# Fitting a minibinder to a phosphoesterase

Let's begin with a tryptophan. It sat on a loop of our target, a phosphoesterase from Planctomycetota, and both helices of a 68-residue minibinder reached toward it.

Here is the target: MPAIVGLISDSHSRWERTKRAIEALQAKGATTFIHCGDVEDDLVLDQLAGLDSHLVWGNCDWNRDSLARYAANIGITVHGDSGEITVNEKRISFTHGHELPALRAAVTSGADYLIHGHTHELRDERNAGTRIINPGALHRAARYTVATLEPATDQLTIIEVPA

And here is the starting binder: SEVEREYRNFLGFIPEDIKEEIEFLVSMGKSKEEIIKEVEELIKEIEKKAEEFMKRLKEERLEELENQ

Predicted structure:
Amino acid sequence: MPAIVGLISDSHSRWERTKRAIEALQAKGATTFIHCGDVEDDLVLDQLAGLDSHLVWGNCDWNRDSLARYAANIGITVHGDSGEITVNEKRISFTHGHELPALRAAVTSGADYLIHGHTHELRDERNAGTRIINPGALHRAARYTVATLEPATDQLTIIEVPA
Amino acid sequence: SEVEREYRNFLGFIPEDIKEEIEFLVSMGKSKEEIIKEVEELIKEIEKKAEEFMKRLKEERLEELENQ
């Protein structure tokens, strides 16, 4: 069955907006979630509790040591600075994107998708065989956004989250 | 300690956090008065986090004393 992946980034401690974002993603059928970093607060992590969720650290995650232990206790898979999962035989690589060499390495890894954050700007580009996606941000953005990705059909849907 | 390390990291983050807030508000065309108001609210959030750190440091020190 085709799976729908929820893409989230740059929550910056905005847990209420993160909650609404996850509800919107779930309403669109997402059952696996990728958060590309800049969490800053365990209340943001709480919104992912009980979900099939994957997290990488951003440059603003100054408290990552304590957040990592908390995330593990509530079932979030923490990948460190970069991660990769396979959904419907498609490789989805993700990293925050604040260090250009790491972002470049992720692009050249040959994954079907590269998800990142950091810039707080929507991005959907193709570079050779990799689709490069930034779902936007939940803080310091003109519009707050998340995205669903259906790897089996290569469909990406941007969802605006209210302020 | 880990709490002390996280506090130092937090203190180092504050100038960058404020800078990013101001840069964003400028990019959105906000007035000086609007920017000042928003930065004041950010500072309140920063103060709240600092208070939480001070509480955690006190708890850590009390636990160390109880285990002596």
């Amino acid at each position: 069955m085709p799976a729908i992946v929820g893409l989230i980034s740059d929550s910056h401690s905005r847990w209420e907006r993160t909650k609404r974002a996850i509800e919107a993603l779930q309403a669109k059928g997402a059952t696996t979630f990728i958060h590309c970093g800049d969490v800053e607060d365990d209340l943001v992590l709480d919104q992912l509790a009980g979900l099939d969720s994957h997290l990488v650290w951003g440059n603003c995650d100054w408290n990552r040591d304590s957040l990592a232990r908390y995330a593990a206790n509530i079932g979030i898979t923490v990948h460190g600075d970069s991660g990769e999962i396979t959904v419907n035989e498609k490789r989805i690589s993700f990293t925050h994107g604040h260090e250009l060499p790491a972002l470049r390495a992720a692009v050249t890894s040959g994954a079907d998708y590269l998800i990142h954050g950091h810039t707080h700007e929507l991005r959907d580009e193709r570079n050779a065989g990799t689709r490069i996606i930034n779902p936007g941000a939940l803080h310091r953005a003109a519009r707050y956004t998340v995205a669903t990705l259906e790897p089996a059909t290569d469909q990406l849907t941007i969802i605006e989250v209210p302020a | 300690s880990e709490v002390e390390r996280e506090y130092r990291n937090f203190l180092g983050f504050i100038p960058e956090d404020i800078k990013e807030e101001i840069e964003f508000l400028v990019s959105m065309g906000k007035s000086k008065e609007e920017i000042i108001k928003e930065v004041e609210e950010l500072i309140k959030e920063i103060e709240k986090k600092a208070e939480e750190f001070m509480k955690r440091l006190k708890e850590e020190r009390l636990e160390e004393l109880e285990n002596q």

Every structure, and every verdict on whether binding rose, fell or held, was computed rather than measured.

That tryptophan was the target's W62, and the binder's N9, F10, F13 and F53 gathered around it. The beginning of the binder's first helix met the target's D65, S66 and R69, while its later turns ran past a target loop bearing R140.

## The two ends of the first helix

The first candidate changed M to E at position 28 of the binder, where methionine had rested against the target's A142. The binder was now predicted to bind more readily. The glutamate only grazed A142, while the binder's E20 settled against the target's R140. Perhaps an acid suited this edge near an arginine. This became the current lead.

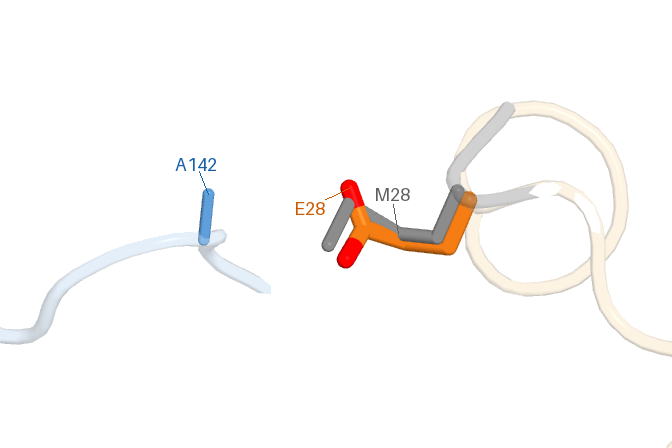
M to E at position 28 beside the target's A142, with the old side chain gray, the new one orange and target residues blue. The close-ups each come from a single predicted structure, whose polar contacts are dashed; the discussion ignores those that don't recur across predictions.

Next came R to K at position 5, E to D at position 6 and N to K at position 67. R5 had paired with the target's D65. E6 had touched the target's N63 and hydrogen-bonded to S66, but lay near the like-charged D65. N67 had no lasting contact. With these mutations, the modelled binder appeared to bind more tightly.

K5 kept the salt bridge, D6 still bonded to S66, and the binder's E2 gained its own bond to S66. The shorter acid may have eased repulsion from D65, though no single mutation could take the credit. All three were carried into the current lead.

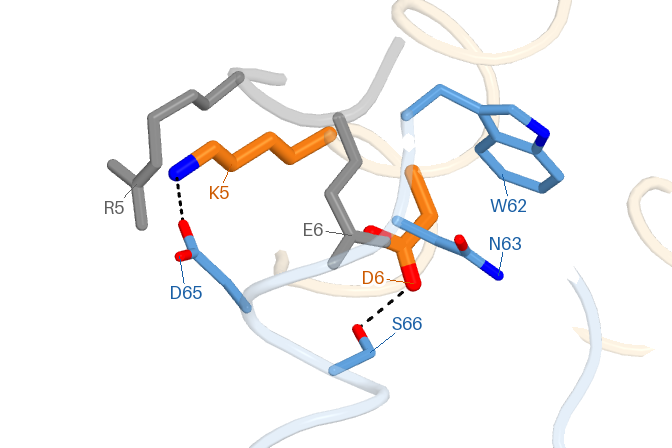
E to D at position 6 and R to K at position 5, with the target's W62, N63, D65 and S66.

## Between the tryptophan and the arginine loop

Now consider E to L at position 20, where glutamate had lain against the target's R140 and formed a salt bridge. The prediction classed this mutation as strongly affinity-reducing. No reliable bound arrangement emerged, so I can only suggest that a hydrocarbon was a poor neighbor for that charged group.

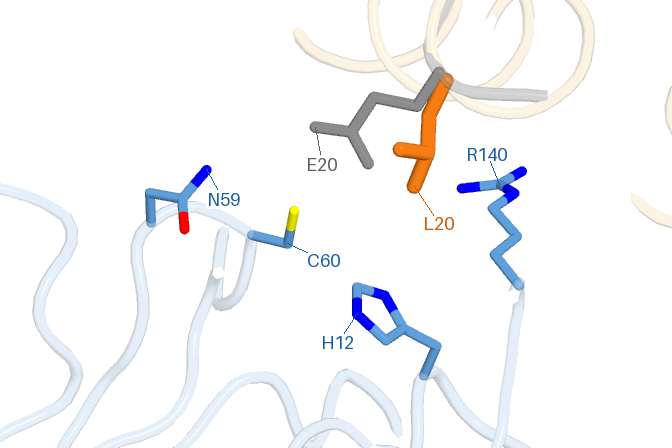
E to L at position 20, laid onto the earlier pose, with the target's H12, N59, C60 and R140.

Another candidate changed F to W at position 13, whose ring had touched the target's E40, C60 and W62. The binder was now expected to bind less readily. Tryptophan reached the same residues, so the contacts did not explain the loss.

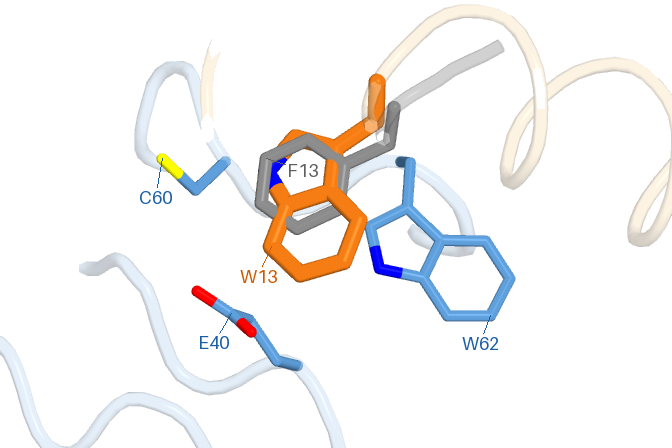
F to W at position 13, with the target's E40, C60 and W62.

Then came E to H at position 2, E to W at position 20 and E to Q at position 45. These glutamates had formed salt bridges with the target's R69, R140 and R14, respectively. With this combination, the binder appeared in the model to bind less tightly. H2 and Q45 scarcely reached their old partners, and W20 lay against the target's C60 instead. Lost charge pairing may have contributed, but the effects could not be separated.

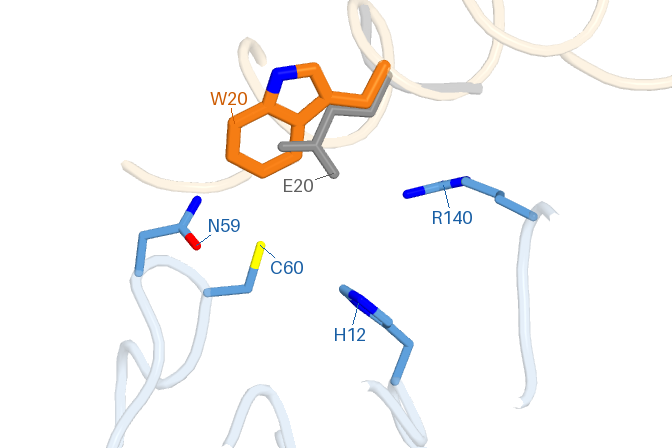
E to W at position 20, with the target's H12, N59, C60 and R140.

## Along the arginine loop

What about E to L at position 28, where glutamate had only brushed the target's A142? The computed verdict was strongly affinity-reducing, and the binder could not be placed with confidence. Since glutamate had outperformed both methionine and leucine, polarity or charge probably mattered more here than packing.

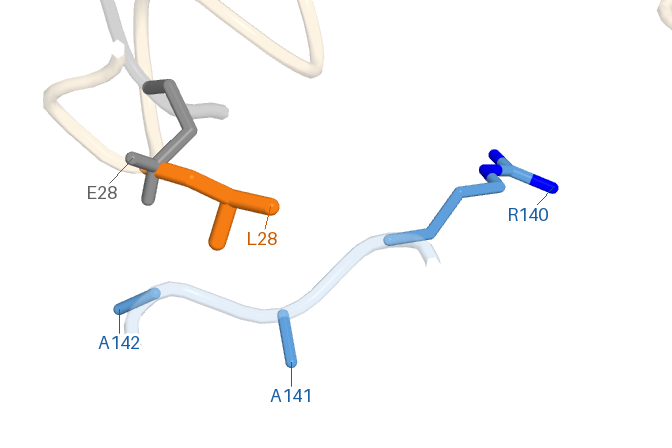
E to L at position 28, with the target's R140, A141 and A142.

The next candidate changed E to L at position 21, another salt-bridge partner of the target's R140. The binder was now predicted to bind far less readily. Leucine still touched R140, but the bridge was gone, as were the binder's E2 bond to S66 and E20 packing on R140. Contact alone apparently could not replace the charge pair.

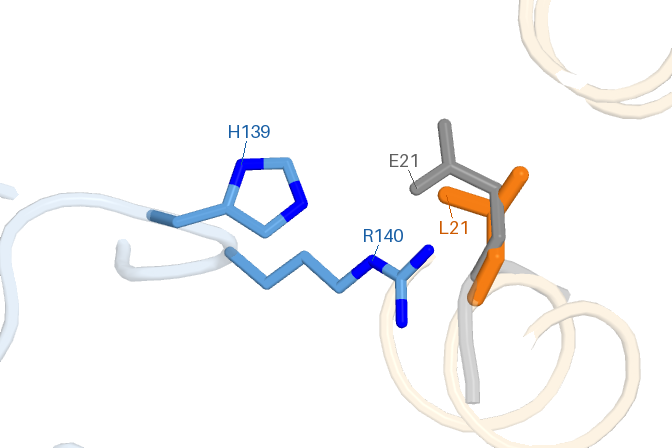
E to L at position 21, with the target's H139 and R140.

That same bridging glutamate was replaced in E to K at position 21. With lysine, the modelled binder appeared to bind much less tightly. It had no dependable placement, plausibly because a positive charge now faced the target's R140. Both replacements argued for an acid.

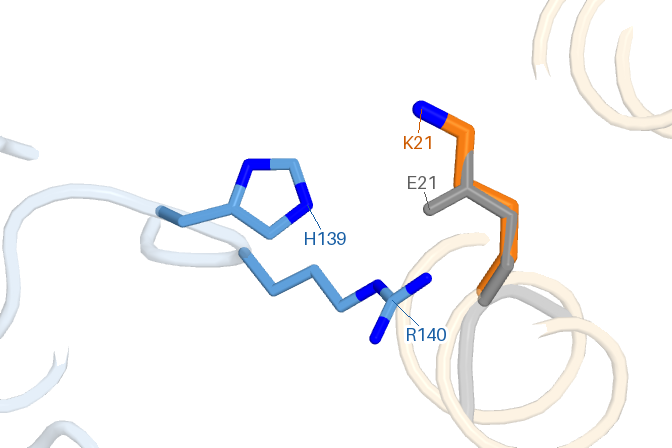
E to K at position 21, laid onto the earlier pose, with the target's H139 and R140.

## The tryptophan and its flanks

On the binder's second helix came K to A at position 49, where lysine had leaned on the target's W62. This mutation was predicted to be strongly affinity-reducing. The model gave no trustworthy complex. Lysine's long hydrocarbon stem can cover an aromatic ring, and alanine was presumably too short.

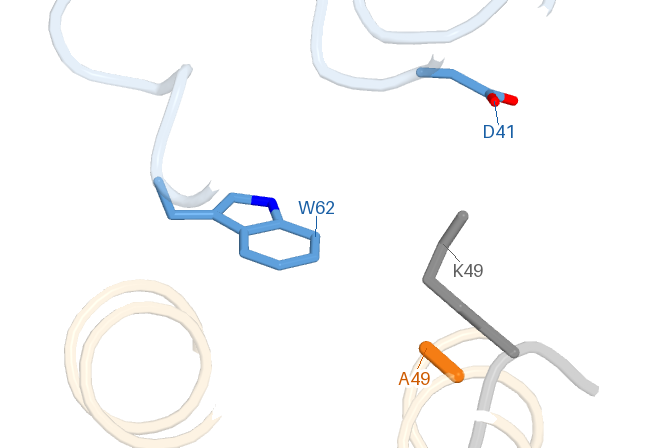
K to A at position 49, with the target's D41 and W62.

Back on the first helix, take E to W at position 2. Glutamate had hydrogen-bonded to the target's S66 and paired with R69. The binder was now expected to bind much less readily. Tryptophan lay against both residues without either polar interaction, and the binder's D6 came against the target's N63 and close to D65. Lost attraction and added repulsion may both have hurt.

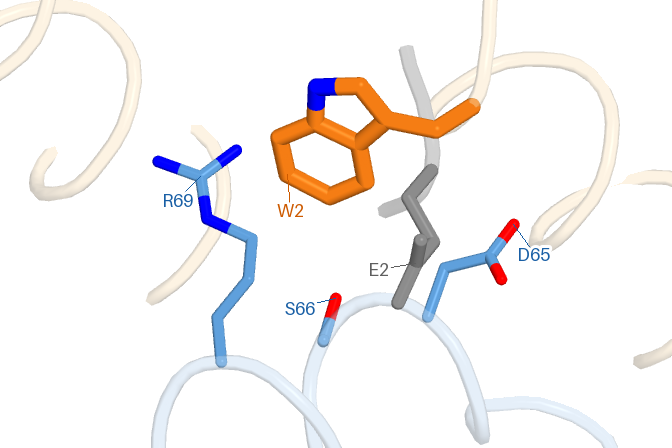
E to W at position 2, with the old binder laid onto the new pose beside the target's D65, S66 and R69.

Next was E to S at position 20, replacing the glutamate that both touched and paired with the target's R140. With serine, the binder appeared in the prediction to bind about as tightly. Serine still nestled against R140, suggesting that this salt bridge was dispensable if the side chain stayed polar. The current lead kept its glutamate.

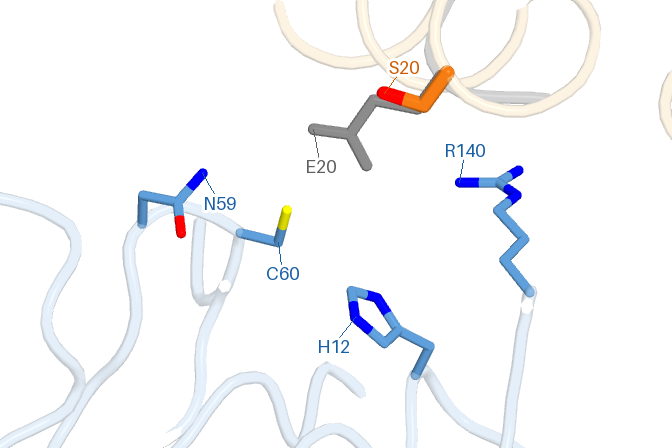
E to S at position 20, with the target's H12, N59, C60 and R140.

One candidate combined E to I at position 2, D to E at position 17 and F to L at position 53. On the target, E2 had engaged S66 and R69, D17 had held R140 by a salt bridge and a backbone hydrogen bond, and F53 had touched W62. The computed classification was affinity-reducing.

I2 rested on the target's D65 and S66 without the R69 bridge. E17 kept its bridge but lost the backbone bond and approached the target's like-charged E40, while L53 hardly reached W62. Any of these could have outweighed new contacts, such as a bond from the binder's R56 to S66.

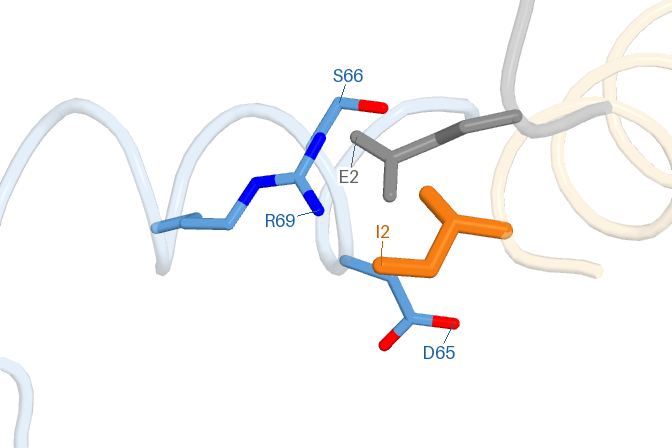
E to I at position 2, with the target's D65, S66 and R69.

Another combined D to L at position 6, F to Y at position 10 and E to R at position 28. The old residues had, in turn, bonded to the target's S66, pressed on W62 and skimmed A142. The binder was now predicted to bind far less readily. With no credible complex to inspect, the blame could not be assigned.

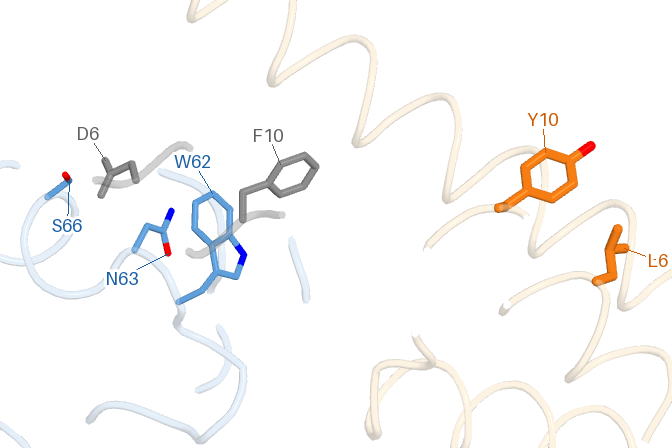
D to L at position 6 and F to Y at position 10, laid onto the earlier pose, with the target's W62, N63 and S66.

## Against the tryptophan ring

Consider K to F at position 49, offering a ring where lysine had lain against the target's W62. With phenylalanine, the modelled binder appeared to bind far less tightly. The ring left W62 and only glanced off the target's S13 and E40. Taken with alanine, this suggested a need for lysine's flexible reach, its charge, or both.

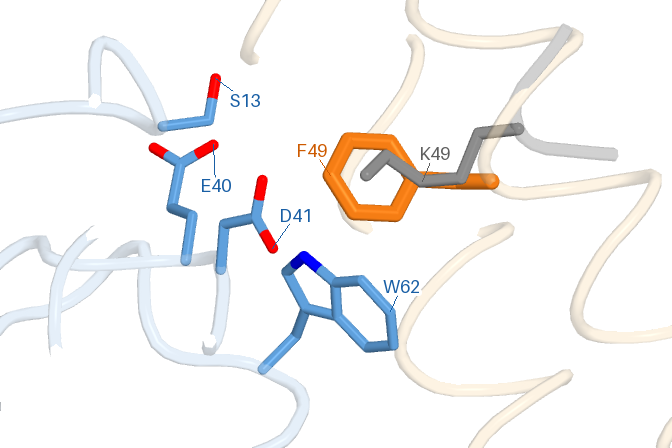
K to F at position 49, with the target's S13, E40, D41 and W62.

Then came F to I at position 10, another residue that had rested on the target's W62. The prediction classed it as strongly affinity-reducing. No convincing bound structure emerged. Perhaps a branched side chain could not reproduce the contact between two rings.

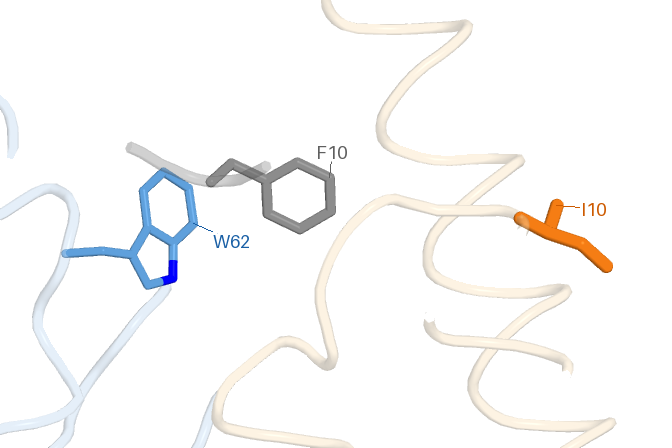
F to I at position 10, laid onto the earlier pose, with the target's W62.

F to L at position 10 put a differently branched side chain in place of that same W62 partner. The binder was now expected to bind much less readily, and again its placement was uncertain. Both replacements were hydrophobic, so phenylalanine's broad, flat face was probably what counted.

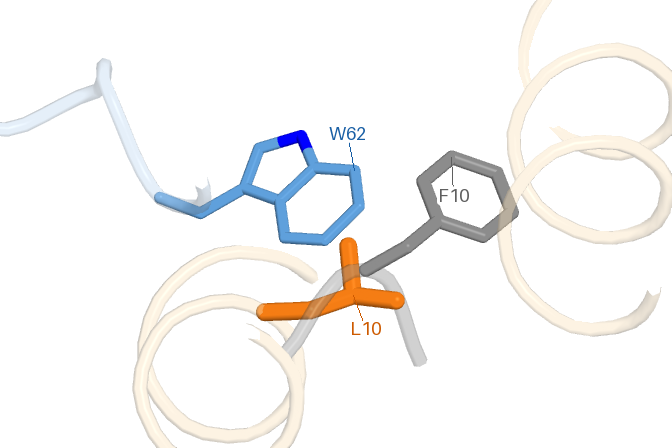
F to L at position 10, with the target's W62.

## The binding face of the first helix

The next candidate changed E to Q at position 20, exchanging the acid paired with the target's R140 for an amide. With glutamine, the binder appeared in the model to bind more tightly. Q20 stayed against R140 and formed a hydrogen bond in place of the salt bridge. With the binder's D17 and E21 already supplying negative charge, a neutral polar partner with more reach than serine may have fitted best. This became the current lead.

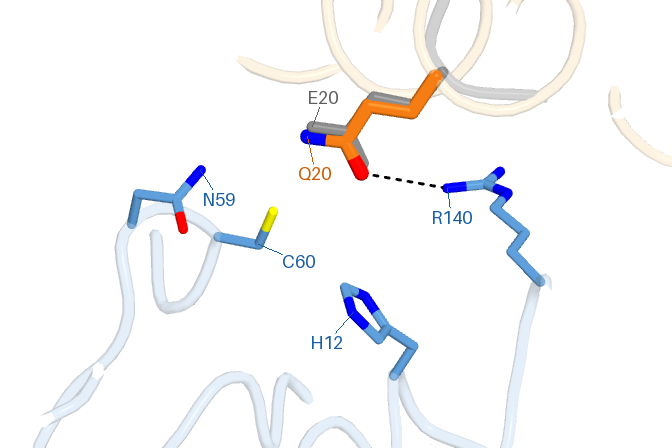
E to Q at position 20, with the target's H12, N59, C60 and R140.

Onto it went D to F at position 6, F to Q at position 13 and Q to Y at position 20. D6 had bonded to the target's S66, F13 had covered E40, C60 and W62, and Q20 had bonded to R140. The computed verdict was strongly affinity-reducing. The model found no secure placement, perhaps because the center and both flanks were disturbed together.

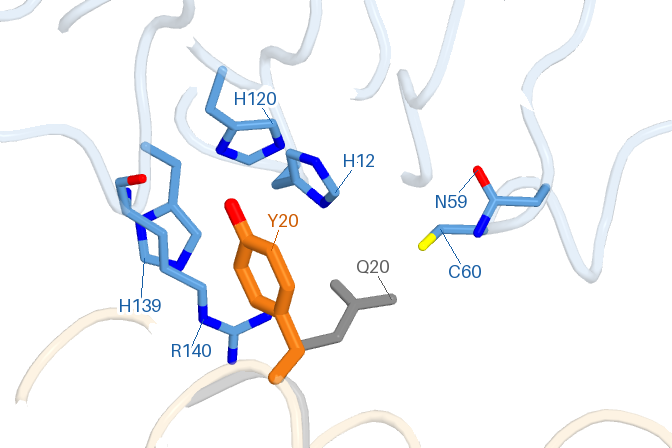
Q to Y at position 20, laid onto the earlier pose, with target residues including H12, C60, H139 and R140.

## The whole interface

The best design carried R to K at position 5, E to D at position 6, E to Q at position 20, M to E at position 28 and N to K at position 67. It was predicted to bind far better than the start, through a confidently modelled interface.

Here is its sequence: SEVEKDYRNFLGFIPEDIKQEIEFLVSEGKSKEEIIKEVEELIKEIEKKAEEFMKRLKEERLEELEKQ

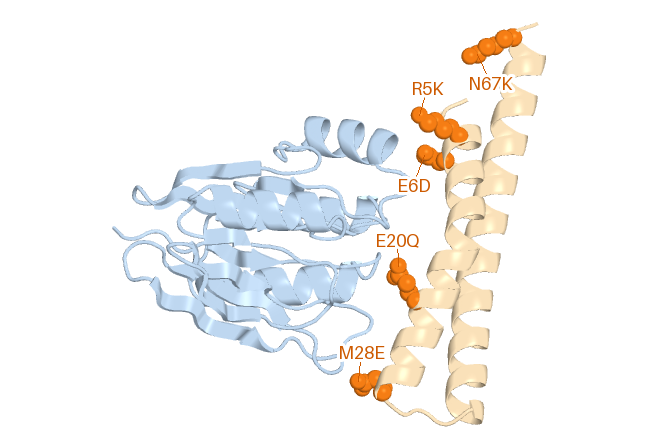
The final complex, with the target pale blue, the binder pale orange and side chains that differ from the start as orange spheres.

So what did this target want? Around its W62, the predictions favored phenylalanine at binder positions 10 and 13 and lysine at 49, supported by N9 and F53. At its R140, they favored an acid at 21 and a polar residue at 20, preferably glutamine, with glutamate nearby at 28. The binder's D17 and F24 also held that loop, and E45 paired with the target's R14, though none of these was changed alone. Along the target's helix, they favored glutamate at 2 facing R69, with K5 and D6, tested only together, facing D65 and S66.

They disfavored leucine at binder positions 20, 21 and 28, lysine at 21, tryptophan at 2 or 13, branched aliphatic residues at 10, and alanine or phenylalanine at 49. Overall, the predictions favored close packing around the tryptophan, flanked by well-matched polar and charged side chains.